# Nanobody design review: a B30.2/SPRY domain

The nanobody covered a patch of beta strands on a B30.2/SPRY domain-containing protein from Clupeocephala, together with nearby loops and the N-terminal tail of the target chain. This surface mixed threonines and nonpolar side chains with a few charges.

Target: MSLLLPTVTSPLTLDTNSAHPLLSISDDLRSVTRVKSRLPRATHPERFDHWPQVLTIQTFSSGTYYWELEVEGFWDIAVCYRSIGRKGKEGNAFGNNKVSWSLTQQHDRKLSAWHNRRKTRLTYQMVGNRVAVAVDYSFGTITFSEVGPSNNLIHLHTFSTSFTQPVCLGLGLYKAELKSRISIVKV

Starting nanobody: EVQLVESGGGLVQPGGSLRLSCTTSTSITSFYAMGWYRQAPGKQRELVASINNVGRTKYADSMKGRFTISRDNARNTVFLEMNNLTTEDTAVYYCNARGFFRSVGPQEYWGQGTQVTVSS

Folding the sequences together gives this model.
């Protein structure tokens, strides 16, 4: 016998106050693009000033969540605590601390998963451009998958942890030489 | 349709052991978590043990050291080894599986349950 889990689907919007000046945010607050030259963004306590990263406004501390993102280029998608450091280089890139868990694709399409400065190189390379992120807060799992051509999920990586703070999504676009992009897609 | 089939329950004396099995009709790797819950009469269903798709386990505090959860991906089966049973372990034990499937979203599946009775 099967039962549907309650799906807590919440609209996700990017927090422009957190956005690094090398990130262009779309008007609907769902897409981020890496630009070559810094945009005029006011100084803000919440703004990343070193790593080209941005967070979502919404946080979650219970339940089960599912999001899909369209990706292009050299990208980094993380589940993280909003307590992540915003200023300076040391320990503030997604996955290089205890407060974020990320999946990164380099321009050569190599995938790696990062947490607590530990890298897991994946041998699989995506054939498409859509990533699914699923979080079960109570069980403490974060699952990254590719959305495959047959409407199936192809597993990429699972993190297992005991969450101690509300989580949000974080998006990073680290390379200036590519027009890298991440879009949060309504599911 | 995903089906979970439990087996291995029954009557056992205090201090005894049982092994529960839960076999899935689909690949066990489709689930990010599987586990065992139990419900005694008049009580809420509670987690006993869980195991995720990377092998990390969780146990309720009262089962720690006495119960072991494991999985066999080739057989699409999750096991619960229960040792040193007491009458307080008497309950219906349910297999649970959790997964994400794009066309239907997050899904939770339950077995029909298997009775475990610990009595002299």

All structures and binding effects here came from computation, not measurement.

Initially, the binder's CDR2 lay against target F139 and S160, while binder Y32 and R98 engaged target D136. CDR3 spanned target T64, A134 and N151, then ran along the tail. Each mutant was built on and compared with the best design so far, called the template.

## 1. F100->Y and Y109->F

With F100->Y and Y109->F, the modelled complex seemed more tightly bound. In CDR3, Y100 kept the ring's contacts with target T64 and A134, reached target T143 and hydrogen-bonded to the backbone of target D136. F109 rested on target S2 as tyrosine had. The added hydroxyl at 100 plausibly suited this partly polar patch, although neither edit was tested alone. Both entered the template.

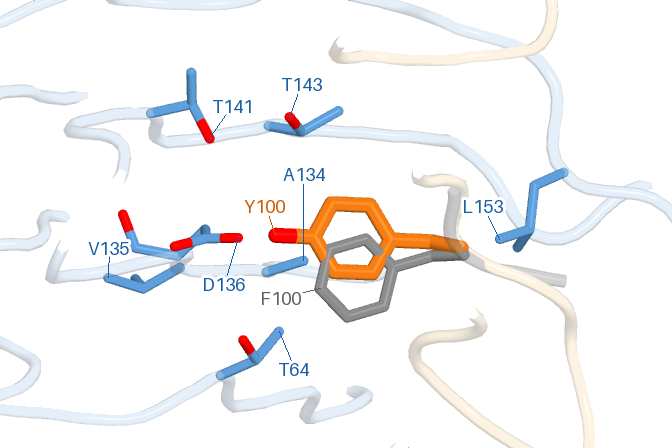
F100->Y is shown near target T64, A134, D136 and T143, with the old side chain gray, the new one orange and target residues blue. The close-ups each come from a single predicted structure, whose polar contacts are dashed; the text follows the consensus of the predictions, so the two can differ.

## 2. N52->S and R102->L

The predicted affinity of the N52->S, R102->L mutant sank far below the template's. N52 in CDR2 had hydrogen-bonded to target S160, and R102 in CDR3 had formed a salt bridge with target E68 and a hydrogen bond with target N151. Serine has less reach and leucine's side chain can make neither bond, but the mutant could not be placed reliably, leaving the cause uncertain. Both edits were dropped.

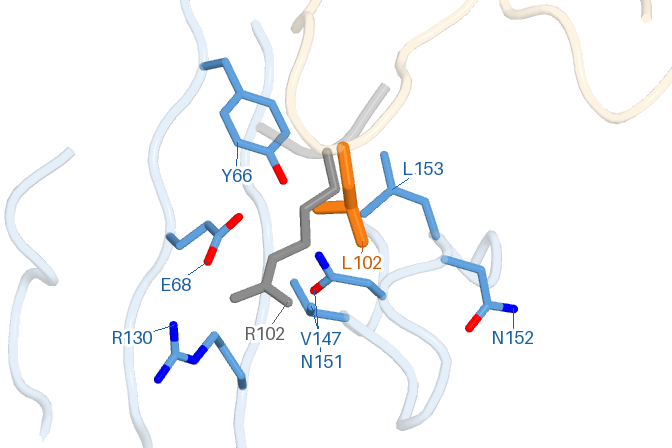
R102->L is shown near target E68, R130, N151 and L153.

## 3. S50->K and F101->W

Engineering in S50->K and F101->W gave the target a looser predicted partner. S50 in CDR2 had sat against target F139, while F101 in CDR3 had only grazed target L153. The larger replacements may have crowded the interface, though no dependable bound structure emerged to show it. The template stood.

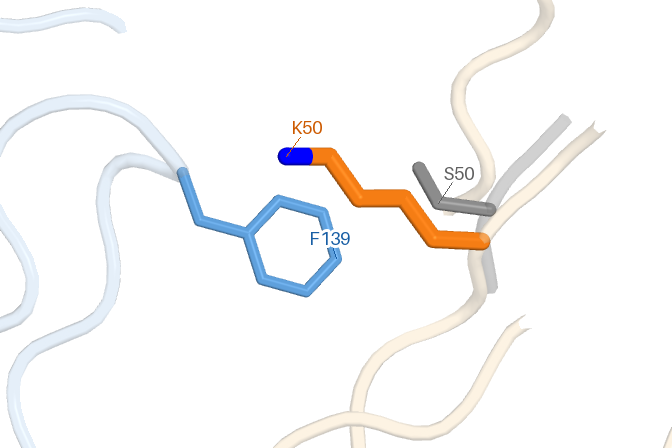
S50->K is shown beside target F139.

## 4. R102->A and S103->R

For R102->A and S103->R, the computed binding verdict was favorable. A102 gave up the salt bridge to target E68 and the charge near target R130, yet still touched target N151 and L153. Where serine had made no lasting contact, R103 lay against target N151 and bonded through its backbone to target E68. Elsewhere, CDR2 gained packing on target F139, while binder Y32 and N52 lost hydrogen bonds. Moving the arginine along may have seated the loops better. Both edits were kept.

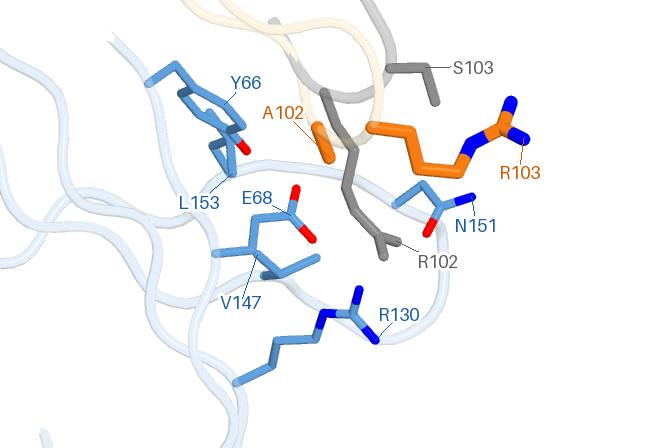
R102->A and S103->R are shown near target E68, R130, N151 and L153.

## 5. K58->I, P106->V and F109->Y

With K58->I, P106->V and F109->Y, the modelled complex seemed more loosely bound. I58 in CDR2 stayed on target F139. V106 in CDR3 left target Y66 but bonded through its backbone to target T7, and Y109 moved from target S2 to L4. Binder E108 and W110 lost packing against the tail, so a disturbed fit there may have been the cost. None was kept.

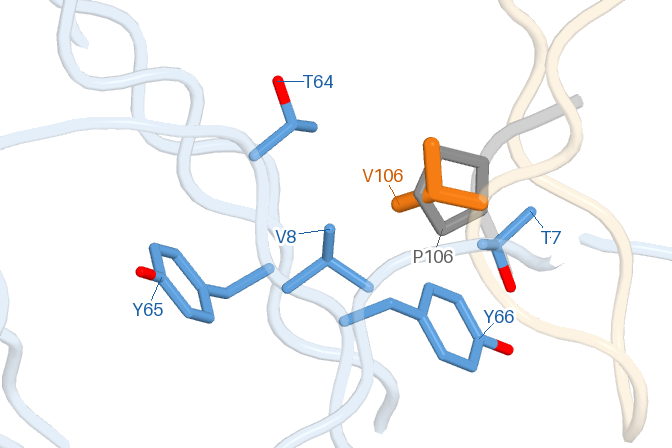
P106->V is shown near target T7, T64 and Y66.

## 6. K58->I, F101->V and P106->V

The computed affinity of the K58->I, F101->V, P106->V mutant fell below the template's. I58 held target F139 and V101 remained peripheral. V106 again lost target Y66, and binder Y100 came off target T64, suggesting that CDR3 sat less snugly on the strands. The template was unchanged.

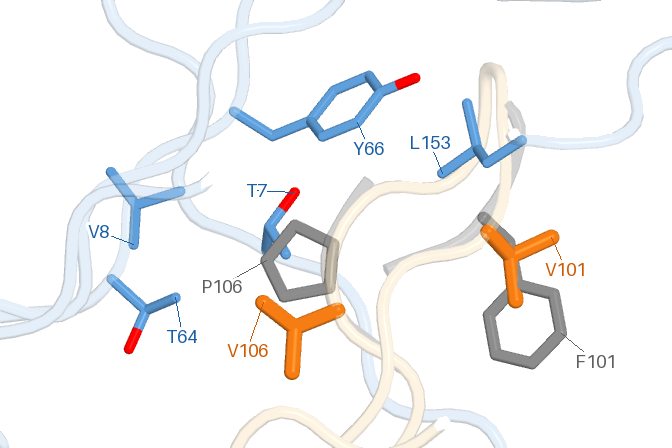
P106->V and F101->V are shown near target T7, T64, Y66 and L153.

## 7. S30->R, K58->I and F109->Y

Introducing S30->R, K58->I and F109->Y made the nanobody a looser predicted partner. Position 30 in CDR1 made no stable contact before or after, and Y109 stayed on target S2. I58 now only brushed target F139, and binder N52 lost it. Thinner cover of that ring may have outweighed new polar bonds to target D136 and S160. The edits were discarded.

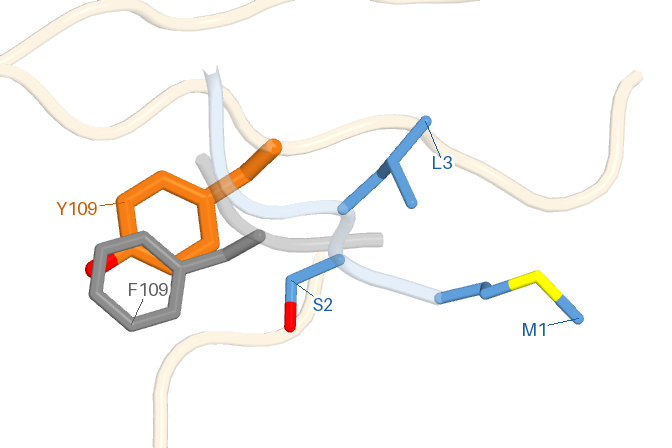
F109->Y is shown beside target M1, S2 and L3.

## 8. Y100->V, V104->H and G105->M

For Y100->V, V104->H and G105->M, all in CDR3, the predicted binding verdict was about neutral. The smaller V100 lost target T64 and Y66, while H104 picked up target Y66 and M105 reached target L4. The binder shifted, and CDR2 lost packing on target F139. Gains and losses apparently cancelled, and the template stayed.

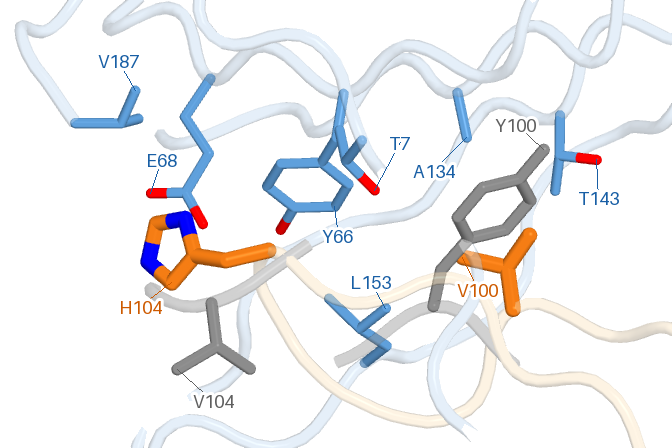
Y100->V and V104->H are shown near target Y66, A134 and T143.

## 9. I28->L, V54->L and K58->I

With I28->L, V54->L and K58->I, the modelled complex seemed more tightly bound. L28 in CDR1 had no steady partner, and L54 in CDR2 only skimmed the target, much like their predecessors. I58 covered target S138 as well as F139, a reasonable setting for a nonpolar side chain. Because K58->I had also appeared in mutants 5 to 7, any benefit probably depended on the accompanying edits. All three were adopted.

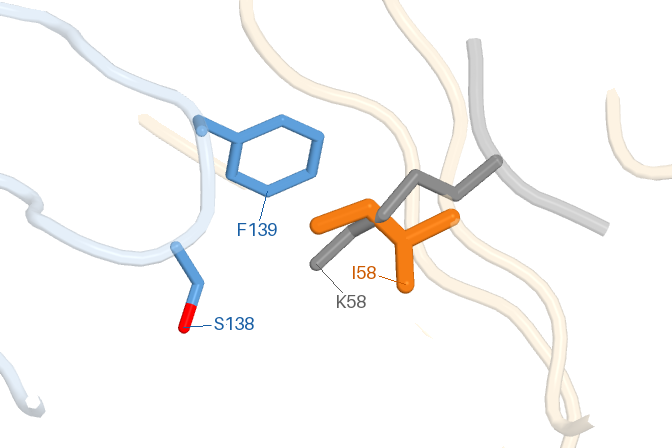
K58->I is shown beside target S138 and F139.

## 10. F101->M and R103->Y

The predicted affinity of the F101->M, R103->Y mutant dropped below the template's. M101 remained marginal. Y103 kept the backbone bond to target E68, removed a like charge near target R130 and lay across target R130, V147 and N151. However, the hydrogen bond to target N151 disappeared, as did the contacts of binder P106 with target T64 and binder Q107 with target L4. These losses may have mattered more than the charge relief. Neither edit was kept.

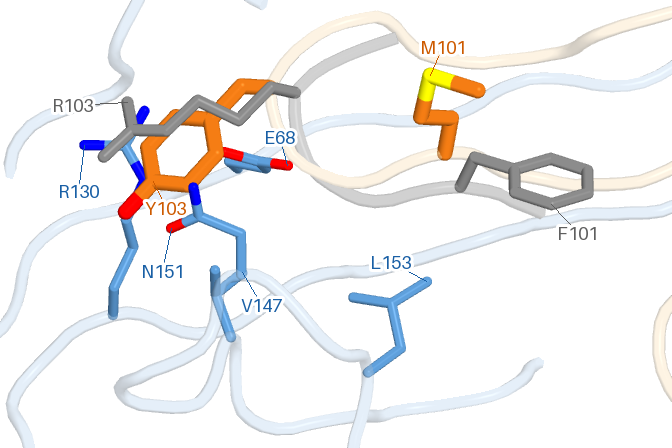
R103->Y and F101->M are shown near target E68, R130, N151 and L153.

## 11. G99->A and F101->V

Building in G99->A and F101->V gave the target a tighter predicted partner. Position 99 in CDR3 still made no lasting contact, and V101 grazed target Y66 and L153 as phenylalanine had. The contacts did not explain the gain, though replacing glycine may have stiffened the loop. Both edits went forward.

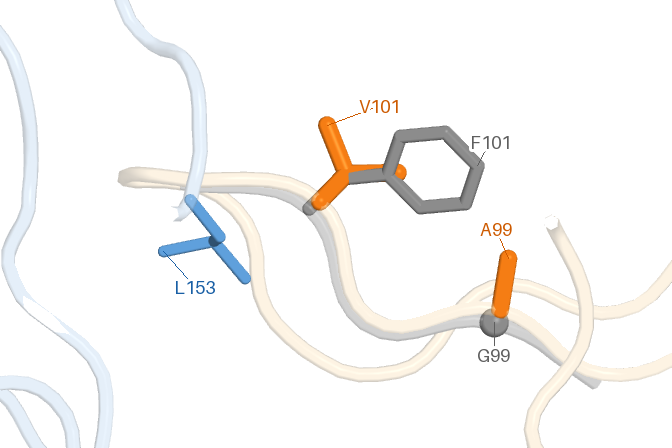
F101->V and G99->A are shown with target L153.

## 12. Y32->K and I51->V

For Y32->K and I51->V, the computed binding verdict was unfavorable. Y32 in CDR1 had come to rest on target T64, whereas K32 found no stable partner, and binder P106 lost that threonine too. V51 in CDR2 kept a glancing contact with target F139. A flexible, charged side chain was probably a poor substitute for the ring. The template stood.

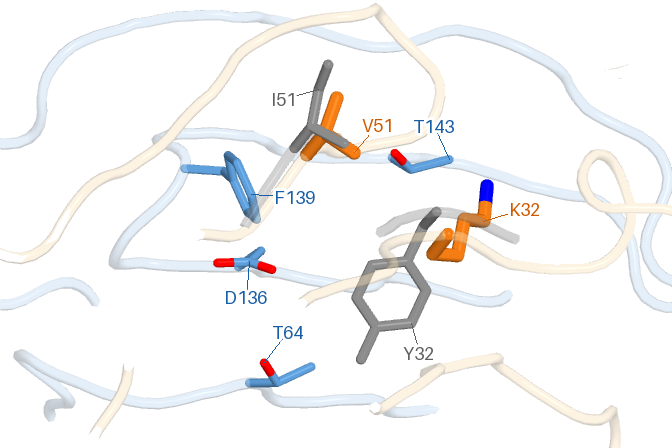
Y32->K and I51->V are shown near target T64, D136 and F139.

## 13. R56->K and P106->V

With R56->K and P106->V, the modelled complex seemed more tightly bound. K56 in CDR2 still lay on target F139 and bonded to the backbone of target F139 and T161, but lost the bond to target S160. V106 kept target T64 and exchanged target V8 and Y66 for L5. That nonpolar pairing, absent for V106 in mutants 5 and 6, may have helped, but the edits' effects could not be separated. Both were retained.

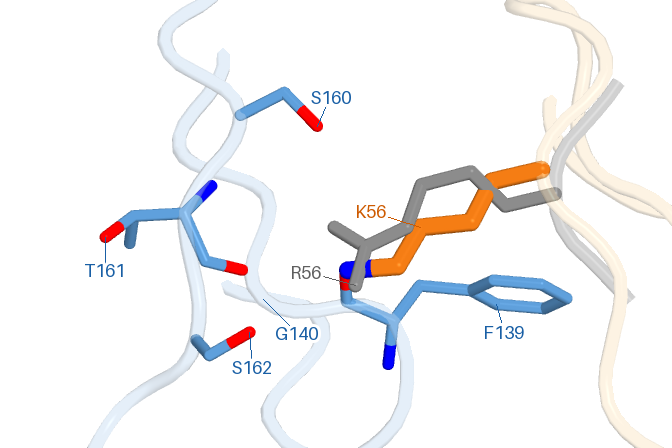
R56->K is shown near target F139, S160 and T161.

## 14. Q107->R and F109->L

The predicted affinity of the Q107->R, F109->L mutant stayed roughly level with the template's. Near the end of CDR3, R107 only brushed the tail, as glutamine had, and L109 lost the contact with target S2, which apparently contributed little. Neither edit was adopted.

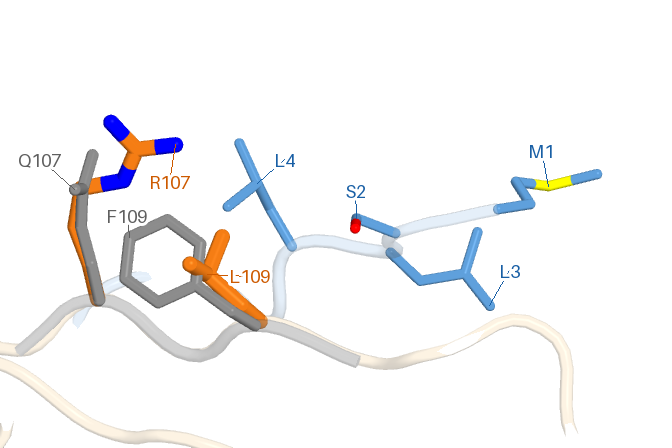
Q107->R and F109->L are shown beside target S2, L3 and L4.

## 15. K56->F, E108->D and F109->S

Engineering in K56->F, E108->D and F109->S made a looser predicted partner. F56 still touched target F139, but its ring could not donate lysine's hydrogen bonds. In CDR3, D108 lost the backbone pairing with target L3, and S109 left target S2. Since mutant 14 had tolerated that last loss, the missing hydrogen bonds were the likelier cause. The edits were dropped.

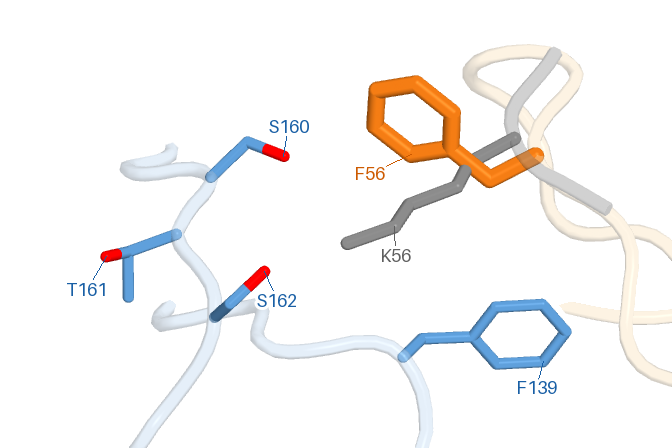
K56->F is shown near target F139, S160 and T161.

## 16. Y100->L and V106->T

For Y100->L and V106->T, the predicted binding verdict was unfavorable. L100 touched target A134 and T143 but lost target T64 and Y66. The more polar T106 left target L5 and bonded through its backbone to target T7. Binder Y32 moved from target T64 to D136, and binder K56 lost its bond to target F139. Reduced packing around target T64 may have contributed. The template was retained.

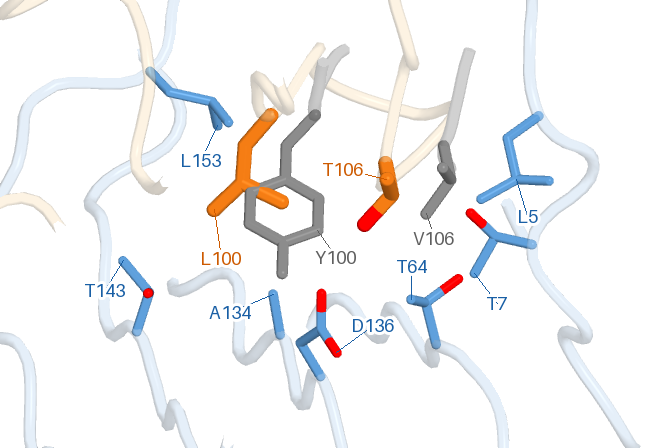
Y100->L and V106->T are shown near target L5, T7, T64, A134 and T143.

## The best design and what the target wanted

Mutant 13 was the best design, with a confidently modelled interface and far better predicted binding than the start. It carried I28->L, V54->L, R56->K, K58->I, G99->A, F100->Y, F101->V, R102->A, S103->R, P106->V and Y109->F.

Final nanobody: EVQLVESGGGLVQPGGSLRLSCTTSTSLTSFYAMGWYRQAPGKQRELVASINNLGKTIYADSMKGRFTISRDNARNTVFLEMNNLTTEDTAVYYCNARAYVARVGVQEFWGQGTQVTVSS

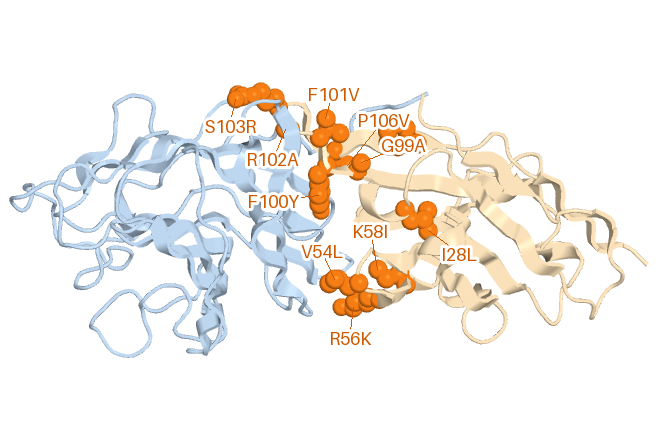
The final complex is shown with the target pale blue, the binder pale orange and side chains that differ from the start as orange spheres.

Edits always came in groups, so preferences at single positions remained inferences. Around target F139, the predictions favored close packing by a small S50, N52 and a nonpolar I58, with a donor such as lysine at binder position 56 reaching the target backbone. Over target T64 and its neighbors, they favored aromatic Y32 and Y100, with the aliphatic V106 also reaching target L5.

Near target E68 and N151, they favored a small residue at binder position 102 followed by arginine, with compact A99 and V101 earlier in the loop. Along the tail, binder V104 met target L4, and the backbone pairing of binder E108 with target L3 seemed more important than the ring at 109.

The predictions disfavored combinations that enlarged binder positions 50 and 101, put a charge at 32, removed side-chain donors at 56 or 103, or, most strongly, paired serine at 52 with leucine at 102. New polar bonds generally did not make up for lost packing on target T64 or F139.